# Mutating a minibinder against the methylase UbiE

The target is the ubiquinone/menaquinone biosynthesis C-methylase UbiE from Streptomycetaceae.

Target sequence: MPLTSKSLPEYWNTYKPHKGEGEPPPPAVDSFEWTQYPGHGPGADFLREPRTALELGSAEGKEAYFLARRGVEVTAVDFSPAQVARARLWWEGTPGLSFVNAEACEYLASTATTYDAVYSRWGAAWFTDPAVLVPLVARRLSPRGLLALSQAEPIDGFYGPQAMYGNGLSGRRLPVLRWSYSPEMWTELLAKSGFTDIDAYVLPAPEPDNVGTLMVRAHAPAKRRSRQAPRRRVQDLPRQAEPPAG

Starting binder sequence: MKIKLLPEIKHKKPDRSYKIYIVDAEVDDEKDLRRKINMLTKVKAIMNDIDYDDYEFEILSVS

Folding the sequences together gives this model.
């Protein structure tokens, strides 16, 4: 299993495809949902009150639209050209909302923009190596800015990168790589990258035996430290520098 | 117990079946393994907006 074939954008172009005559109307957007269960958990207030926000893995852009119509300046990044095209069409004319077709880490590395909030709702933070993603986010947060994310709860003993091979694309198997970290692993990584006020936990499902939601939020310092931070900080992250053997 | 897993999660519609490759999986016993694979199946069902009951799984290999 080659590491370089992981998480191709081709897979995401067909993820939850819409099939019908003409374009469907955009869905109603009444809330910001972190979990897979409507009305469960916190809403947009989990992000505090940012002036600017960056979504990583925005898909059809529903959460980004929710924030933008409330006056937040939102950039929403997604790896899939098809998802970005649909989001641009659905939310056309929304002031302060921009969609970018890019890989999350490449965008973070190339942009000069800083954000008050960076968030991933069942998005890129699940499909990107956290040891690569977190330091890049830290450099793009304004003072007192925050990182927030949600994804499926981790399964005990199933940590690190995991490759899934689906049959969803005309008989052609495409791998999707995911990273699963415990709340403690997220806390350690975030602390090593200079974050404070770290909350990492599993929010239980409303019904027993259903999959809960991993919730993570962490804050950048009120003032940035020296820009001469040692490059060794990235190299000091344990075990995250080794790619999966698989 | 530390193992490498390749479960296949089968769906009633064959084009929605999938395989997962997990390196260094830690499980206590077969009951624990089945419970953890069931959780993976539930995650896939959530992501596809389909009923968990439409899936079943088969362990293809353990090494």
């Amino acid at each position: 299993m080659p590491l370089t074939s992981k998480s191709l954008p081709e897979y995401w172009n067909t993820y939850k495809p819409h099939k019908g005559e003409g374009e469907p109307p955009p869905p109603a957007v009444d809330s910001f949902e972190w979990t897979q269960y409507p009305g469960h958990g916190p809403g947009a207030d989990f992000l505090r009150e940012p002036r600017t926000a960056l979504e990583l893995g925005s898909a059809e852009g529903k959460e980004a639209y929710f924030l933008a119509r409330r006056g937040v300046e939102v950039t929403a990044v997604d790896f899939s050209p098809a998802q970005v095209a649909r989001a641009r069409l659905w939310w056309e004319g929304t002031p302060g909302l921009s969609f970018v077709n890019a890989e999350a880490c490449e965008y973070l590395a190339s942009t000069a923009t800083t954000y008050d909030a960076v968030y991933s709702r069942w998005g890129a933070a699940w499909f990107t190596d956290p040891a690569v993603l977190v330091p890049l986010v830290a450099r793009r947060l304004s003072p007192r800015g925050l990182l927030a994310l949600s994804q499926a709860e981790p399964i005990d003993g199933f940590y690190g990168p995991q490759a899934m091979y689906g049959n969803g694309l005309s008989g052609r198997r495409l791998p999707v790589l995911r990273w699963s970290y415990s709340p403690e692993m997220w806390t350690e990584l975030l602390a090593k990258s200079g974050f404070t006020d770290i909350d990492a936990y599993v929010l239980p499902a409303p019904e027993p035996d259903n999959v809960g939601t991993l919730m993570v939020r962490a804050h950048a310092p009120a003032k940035r430290r020296s820009r001469q931070a040692p490059r060794r900080r990235v190299q000091d992250l344990p075990r995250q520098a080794e790619p999966p053997a698989g | 117990m530390k193992i490498k897993l390749l479960p296949e999660i089968k769906h009633k519609k064959p084009d929605r079946s999938y395989k997962i490759y997990i390196v260094d999986a830690e499980v206590d016993d077969e009951k624990d393994l089945r419970r953890k694979i069931n959780m993976l199946t539930k995650v896939k069902a959530i992501m596809n907006d389909i009923d968990y009951d439409d899936y079943e799984f088969e362990i293809l290999s353990v090494s």

All structures and outcomes here are model predictions, untested by experiment.

## Step 1: Lys44Glu

If built, would the Lys44Glu variant beat the starting design at binding the target?

Result: Most likely yes, by a large predicted margin. In the binder's helix, Lys44 hydrogen-bonds to target Tyr11, whereas Glu44 forms a salt bridge with target Arg178. A negative charge probably suits that arginine's surroundings better than a positive one. This variant becomes the parent sequence.

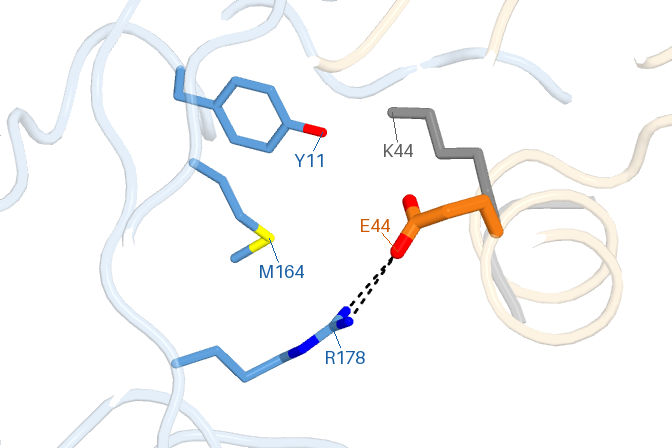
Lys44Glu with target Tyr11, Met164 and Arg178; close-ups show the old side chain in gray, the new in orange and target residues in blue. Throughout, dashed lines are the polar contacts of just the one model drawn; the description keeps to bonds found in a majority of the models.

## Step 2: Lys36Tyr + Lys42Asn

Judge Lys36Tyr + Lys42Asn against the parent sequence: does predicted binding drop?

Result: Yes, sharply. In the parent's helix, Lys36 lies against target Ile155 and Phe158 and forms a salt bridge with Asp156, while Lys42 hydrogen-bonds to the backbone of target Asp209. The variant cannot be placed reliably on the target, so its contacts are unknown, and either mutation could be responsible. Neither is kept.

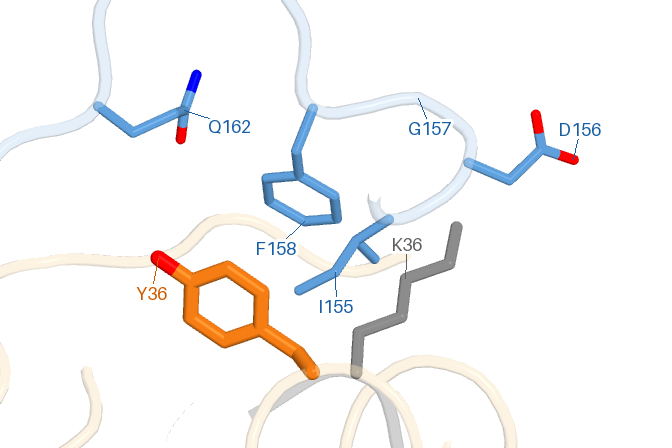
Lys36Tyr with target Ile155, Asp156 and Phe158.

## Step 3: Arg16Phe

Does Arg16Phe raise predicted binding?

Result: It doesn't; it lowers it. Arg16, in a binder loop, makes a backbone hydrogen bond to target Asn167, but Phe16 finds no lasting partner. An aromatic ring may keep this loop from settling against the target. Arg16 stays.

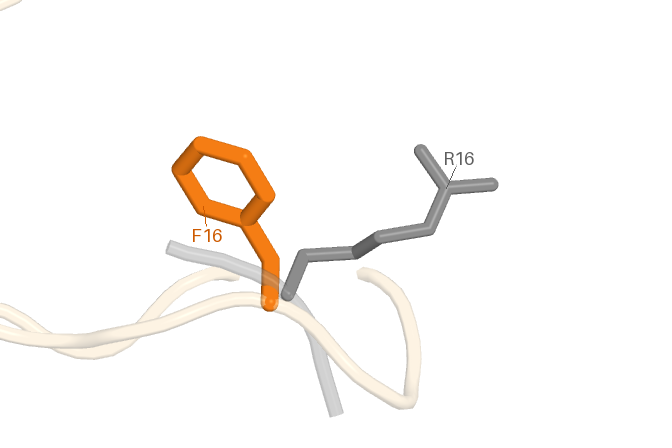
Arg16Phe, with no target residue near enough to draw.

## Step 4: Ile20Glu

Would an Ile20Glu variant bind better than the parent sequence?

Result: Probably not; it is predicted to fall far short. This position in the binder's second strand keeps its backbone pairing with target Tyr165, and glutamate even adds a salt bridge to target Arg173. The contacts do not explain the loss, though the site may need a nonpolar side chain. Ile20 stays.

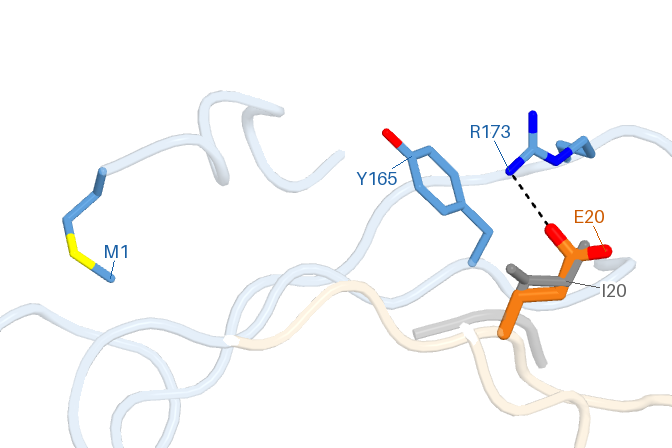
Ile20Glu with target Met1, Tyr165 and Arg173.

## Step 5: Ile22Trp

Consider Ile22Trp: does modelled binding drop?

Result: Yes, it drops. Further along the same strand, both residues pair with the backbone of target Ala163, but only isoleucine also nestles against it. Tryptophan may be too bulky to fit closely, and it is not kept.

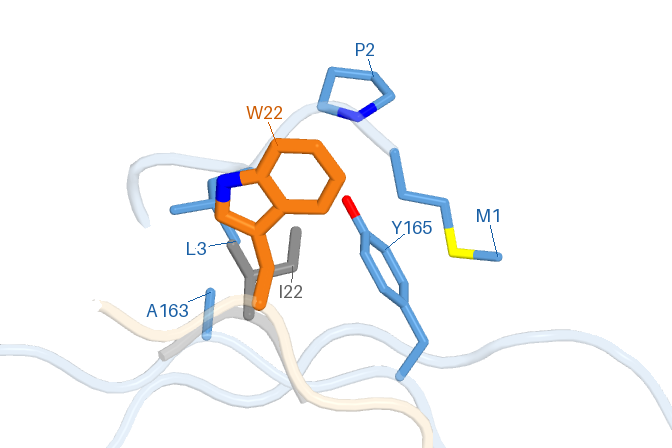
Ile22Trp with target Leu3, Ala163 and Tyr165.

## Step 6: Val27Lys + Leu40Val

Would you expect Val27Lys + Leu40Val to raise binding?

Result: No; predicted binding falls steeply. In the parent sequence, Val27 on the third strand grazes target Phe158, and Leu40 in the helix rests against target Ile155. The variant's placement is too uncertain to give contacts. Adding charge or shortening a side chain beside this hydrophobic patch could each be costly. Both mutations are discarded.

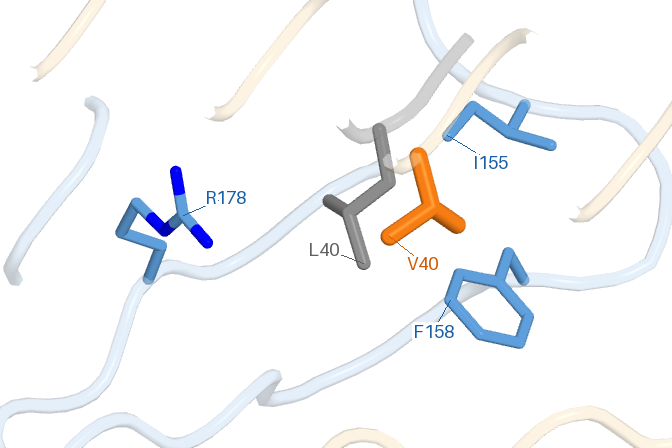
Leu40Val with target Ile155, Phe158 and Arg178.

## Step 7: Val23Pro + Tyr55Leu

If made, would Val23Pro + Tyr55Leu outdo the parent sequence at binding?

Result: Most likely yes, according to the prediction. Binder loop position 23 trades target Phe158 for Leu3. On the fourth strand, Leu55 reaches target Leu169, whereas tyrosine had no consistent contact. Binder Ile9 also meets Leu169, and Ser17 gains backbone bonding to target Asn167. The mutations cannot be credited separately, and both join the parent sequence.

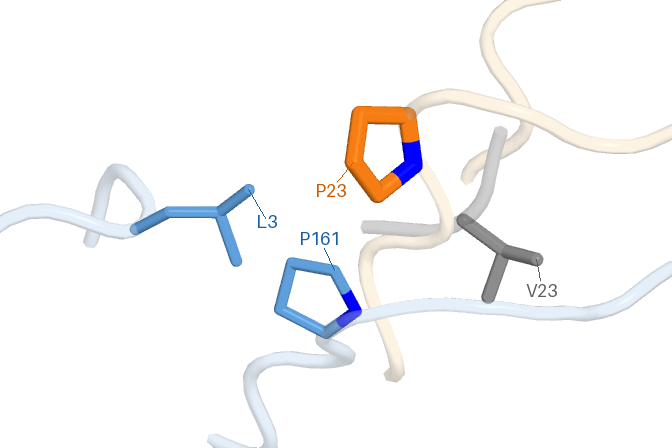
Val23Pro with target Leu3 and Pro161, the old binder overlaid on the new pose.

## Step 8: Leu6Asp + Lys10Ile

Judge Leu6Asp + Lys10Ile: does computed binding drop?

Result: Yes, it drops. On the binder's first strand, Leu6 leans on target Tyr165 and Lys10 brushes target Leu169; neither replacement holds a contact. Binder Ser17 also loses its backbone pairing with target Asn167 and Gly168. Lost hydrophobic contact is one plausible cause. The parent sequence stands.

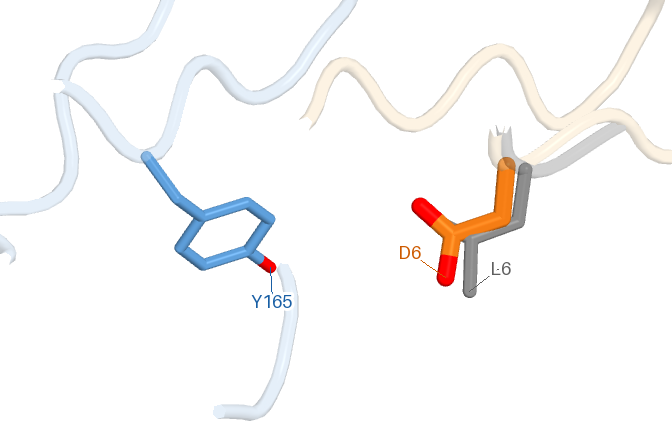
Leu6Asp with target Tyr165.

## Step 9: Ile20Val + Ala25Arg

Does Ile20Val + Ala25Arg raise predicted binding?

Result: It doesn't; it lowers it greatly. Val20 still touches target Met164, and Arg25, on the third strand, keeps target Phe158 while adding a hydrogen bond to Gln162. However, the binder shifts: its Leu5 leaves Phe158, and its Ile9 and Arg16 leave Leu169. Arginine's bulk may force the shift, though valine could contribute. Neither is kept.

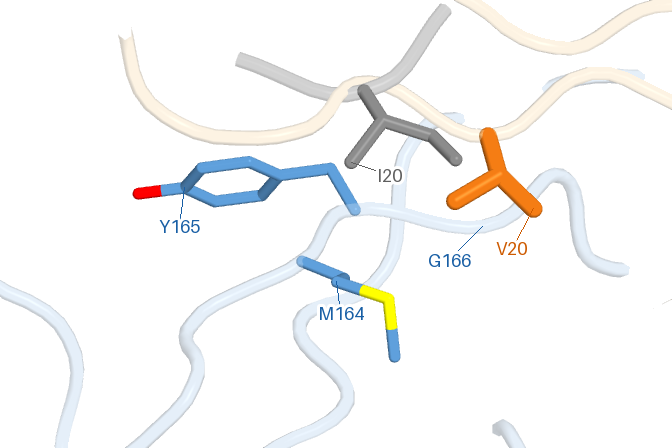
Ile20Val with target Met164, Tyr165 and Gly166, the old binder overlaid on the new pose.

## Step 10: Pro14Lys + Tyr18Val

Assuming Pro14Lys + Tyr18Val were built, would it bind better than the parent sequence?

Result: Most likely yes; predicted binding improves. Binder loop position 14 has no stable contact either way. On the second strand, Val18 keeps target Met164 and Leu169 but gives up Gly168 and Leu174. Binder Arg16 now meets Gly168, and binder Asn48 meets target Ser170. The smaller valine may let this target loop settle closer, or removing proline may relax the binder's loop. Both mutations are carried forward.

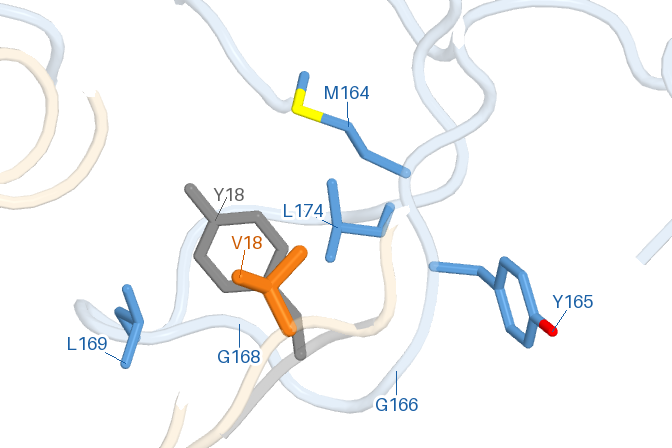
Tyr18Val with target Met164, Gly168, Leu169 and Leu174.

## Step 11: Lys19Arg + Tyr21Phe

Consider Lys19Arg + Tyr21Phe: does predicted binding drop?

Result: No, it holds steady. These second-strand positions keep their backbone bonds to target Tyr165 and Ala163, while the ring at 21 moves from target Leu3 to Met1. Its hydroxyl seems dispensable. The parent sequence is unchanged.

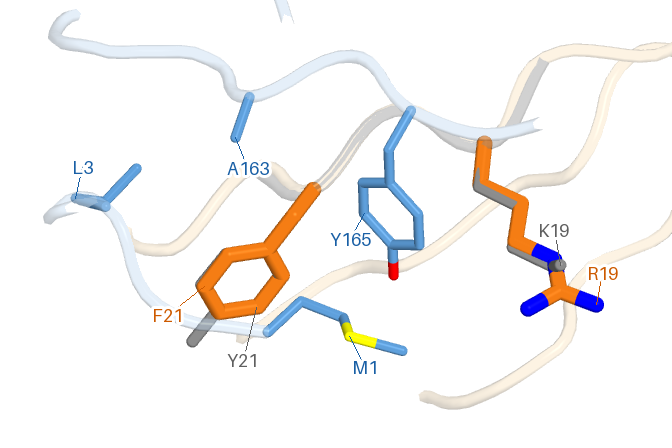
Lys19Arg + Tyr21Phe with target Met1, Leu3, Ala163 and Tyr165.

## Step 12: Leu5Ile + Lys19Met

Would you say Leu5Ile + Lys19Met raises binding?

Result: It doesn't; modelled binding is flat. On the first strand, Ile5 meets target Phe158 as leucine does. Met19 preserves both packing and backbone pairing with target Tyr165, suggesting that a positive charge is unnecessary here. Neither is adopted.

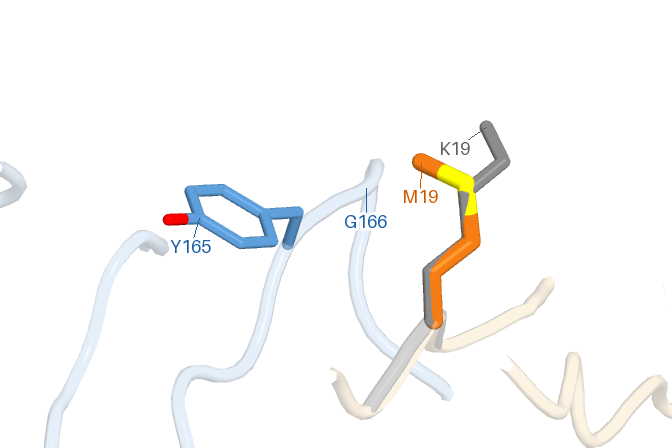
Lys19Met with target Tyr165 and Gly166.

## Step 13: Lys19Glu + Met47Gln

Would a Lys19Glu + Met47Gln variant beat the parent sequence at binding?

Result: Probably not; they are predicted to be even. Glu19 holds target Tyr165 despite the reversed charge. In the helix, Met47 sits among target Trp12, Tyr15, Trp122 and Trp126, of which glutamine retains only Trp126. The contacts leave unexplained why this costs so little. The parent sequence stands.

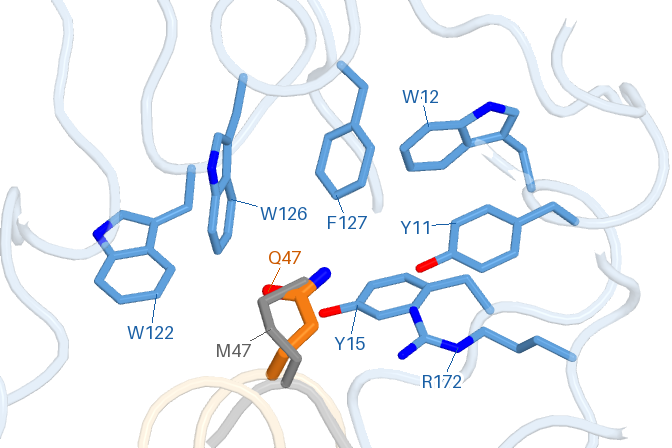
Met47Gln with target Trp12, Tyr15, Trp122 and Trp126.

## Step 14: Lys19Arg + Asp49Asn

Judge Lys19Arg + Asp49Asn: does computed binding fall?

Result: No, it stays about level. Arg19 again preserves the contacts with target Tyr165. Asp49, in a binder loop, touches the target's own Lys19; asparagine loses that contact, which therefore looks minor. Neither mutation is kept.

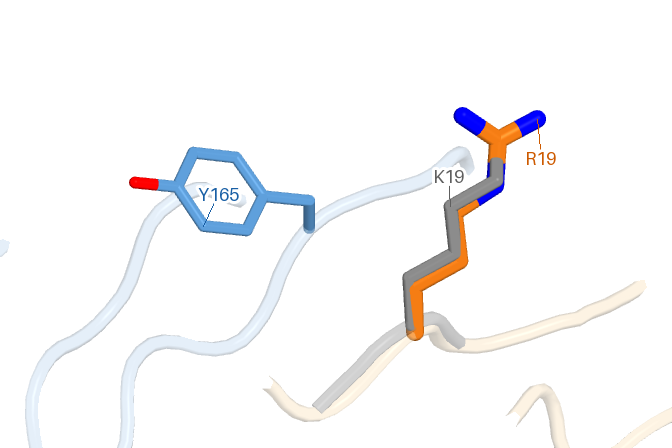
Lys19Arg with target Tyr165.

## Step 15: Arg16Gln

Does Arg16Gln raise modelled binding?

Result: It doesn't; the prediction is flat. Arginine hydrogen-bonds to the target backbone at Asn167, and glutamine does so at Ser170, both lying against Leu169. One bond to this loop apparently substitutes for another. Arg16 stays.

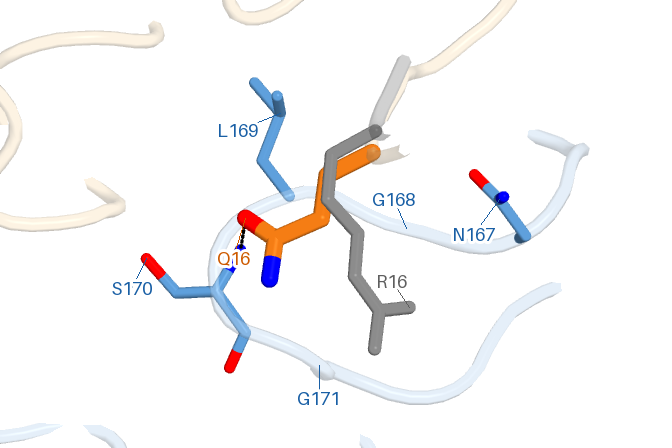
Arg16Gln with target Asn167, Leu169 and Ser170.

## Step 16: Ile20Val + Ala25Asn

If built, would Ile20Val + Ala25Asn bind better than the parent sequence?

Result: Probably not; it is expected to fall far short. Val20 keeps target Met164, but Asn25 loses alanine's contact with target Phe158 and only skims Gly157. The salt bridge from binder Lys36 to target Asp156 also disappears. Position 25 may need to be small, but Ile20Val is shared with step 9 and could equally explain both losses. Neither is kept.

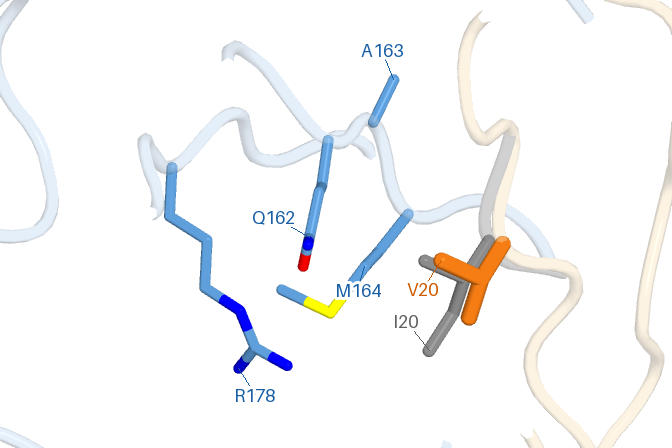
Ile20Val with target Gln162, Ala163, Met164 and Arg178.

## Step 17: Arg16Asn + Lys19Leu

Consider Arg16Asn + Lys19Leu: does predicted binding drop?

Result: No, it holds steady. Asn16 hydrogen-bonds to the backbone of target Gly168 and stays against Leu169, while Leu19 maintains the contacts with target Tyr165. Both seem to fill their predecessors' roles. The parent sequence is retained.

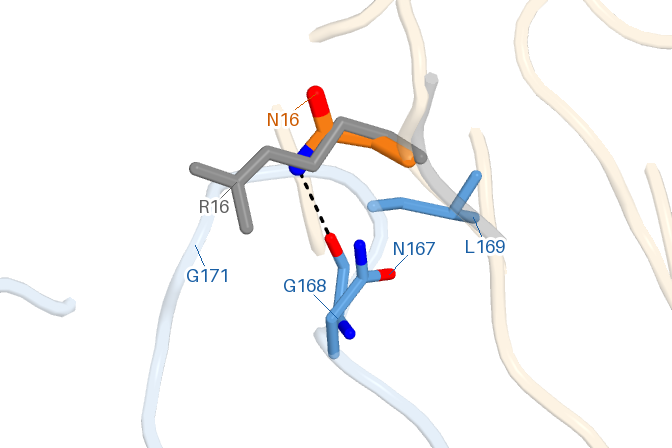
Arg16Asn with target Asn167, Gly168 and Leu169.

## Step 18: Arg16Gln + Met47Leu

Would you expect Arg16Gln + Met47Leu to raise binding?

Result: No; computed binding is flat. Gln16 again bonds to the backbone of target Ser170. Leu47 keeps target Trp126 and a backbone hydrogen bond to Arg172, but loses methionine's other aromatic neighbours. As in step 13, touching Trp126 may suffice. Neither mutation is adopted.

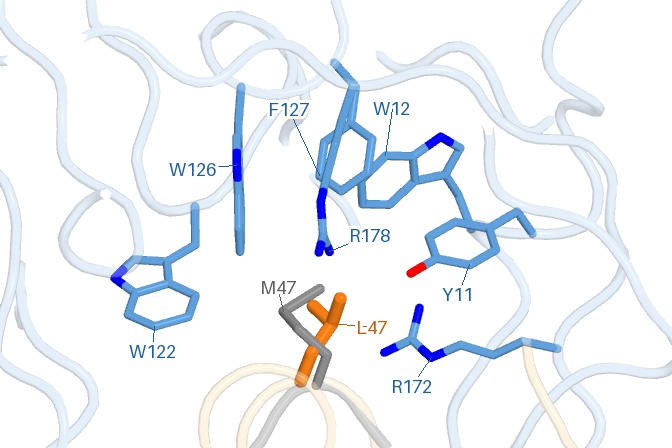
Met47Leu with target Trp12, Trp122, Trp126 and Arg172.

## The design with Pro14Lys + Tyr18Val + Val23Pro + Lys44Glu + Tyr55Leu

The best design overall comes from step 10. It is predicted to bind far better than the start, with a confidently modelled interface.

Final sequence: MKIKLLPEIKHKKKDRSVKIYIPDAEVDDEKDLRRKINMLTKVEAIMNDIDYDDLEFEILSVS

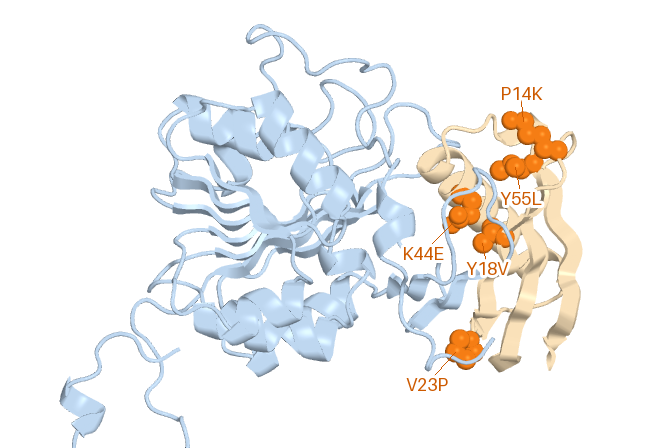
The final complex, with the target pale blue, the binder pale orange and side chains that differ from the start as orange spheres.

## What this target wants

The predictions favor a binder strand that pairs with the backbone of target Ala163 and Tyr165, together with a helix that matches the target's charges. Glu44 opposite target Arg178 is the only gain traced to a single mutation. Lys36 pairs with target Asp156, though it is never varied alone.

Nonpolar side chains carry much of the remaining modelled interface. Binder Leu5, Ile22, Ala25 and Leu40 cover the target's Ile155 and Phe158 patch, while binder Val18, Ile20 and Leu55 cover target Met164 and Leu169. Binder Val43, Ile46 and Met47 lie against the target's Trp122 and Trp126 region. Lys14 with Val18, and Pro23 with Leu55, are favored as pairs.

Binder position 16 does best with a polar side chain that can hydrogen-bond to the target loop from Asn167 to Ser170. Position 19 accepts either charge or none, and position 47 tolerates glutamine or leucine.

The predictions disfavor phenylalanine at 16, glutamate at 20 and tryptophan at 22. They also disfavor the paired mutations tried at 36 and 42, 27 and 40, 6 and 10, and 20 and 25, where the blame cannot be divided. A new salt bridge or hydrogen bond does not by itself ensure better predicted binding.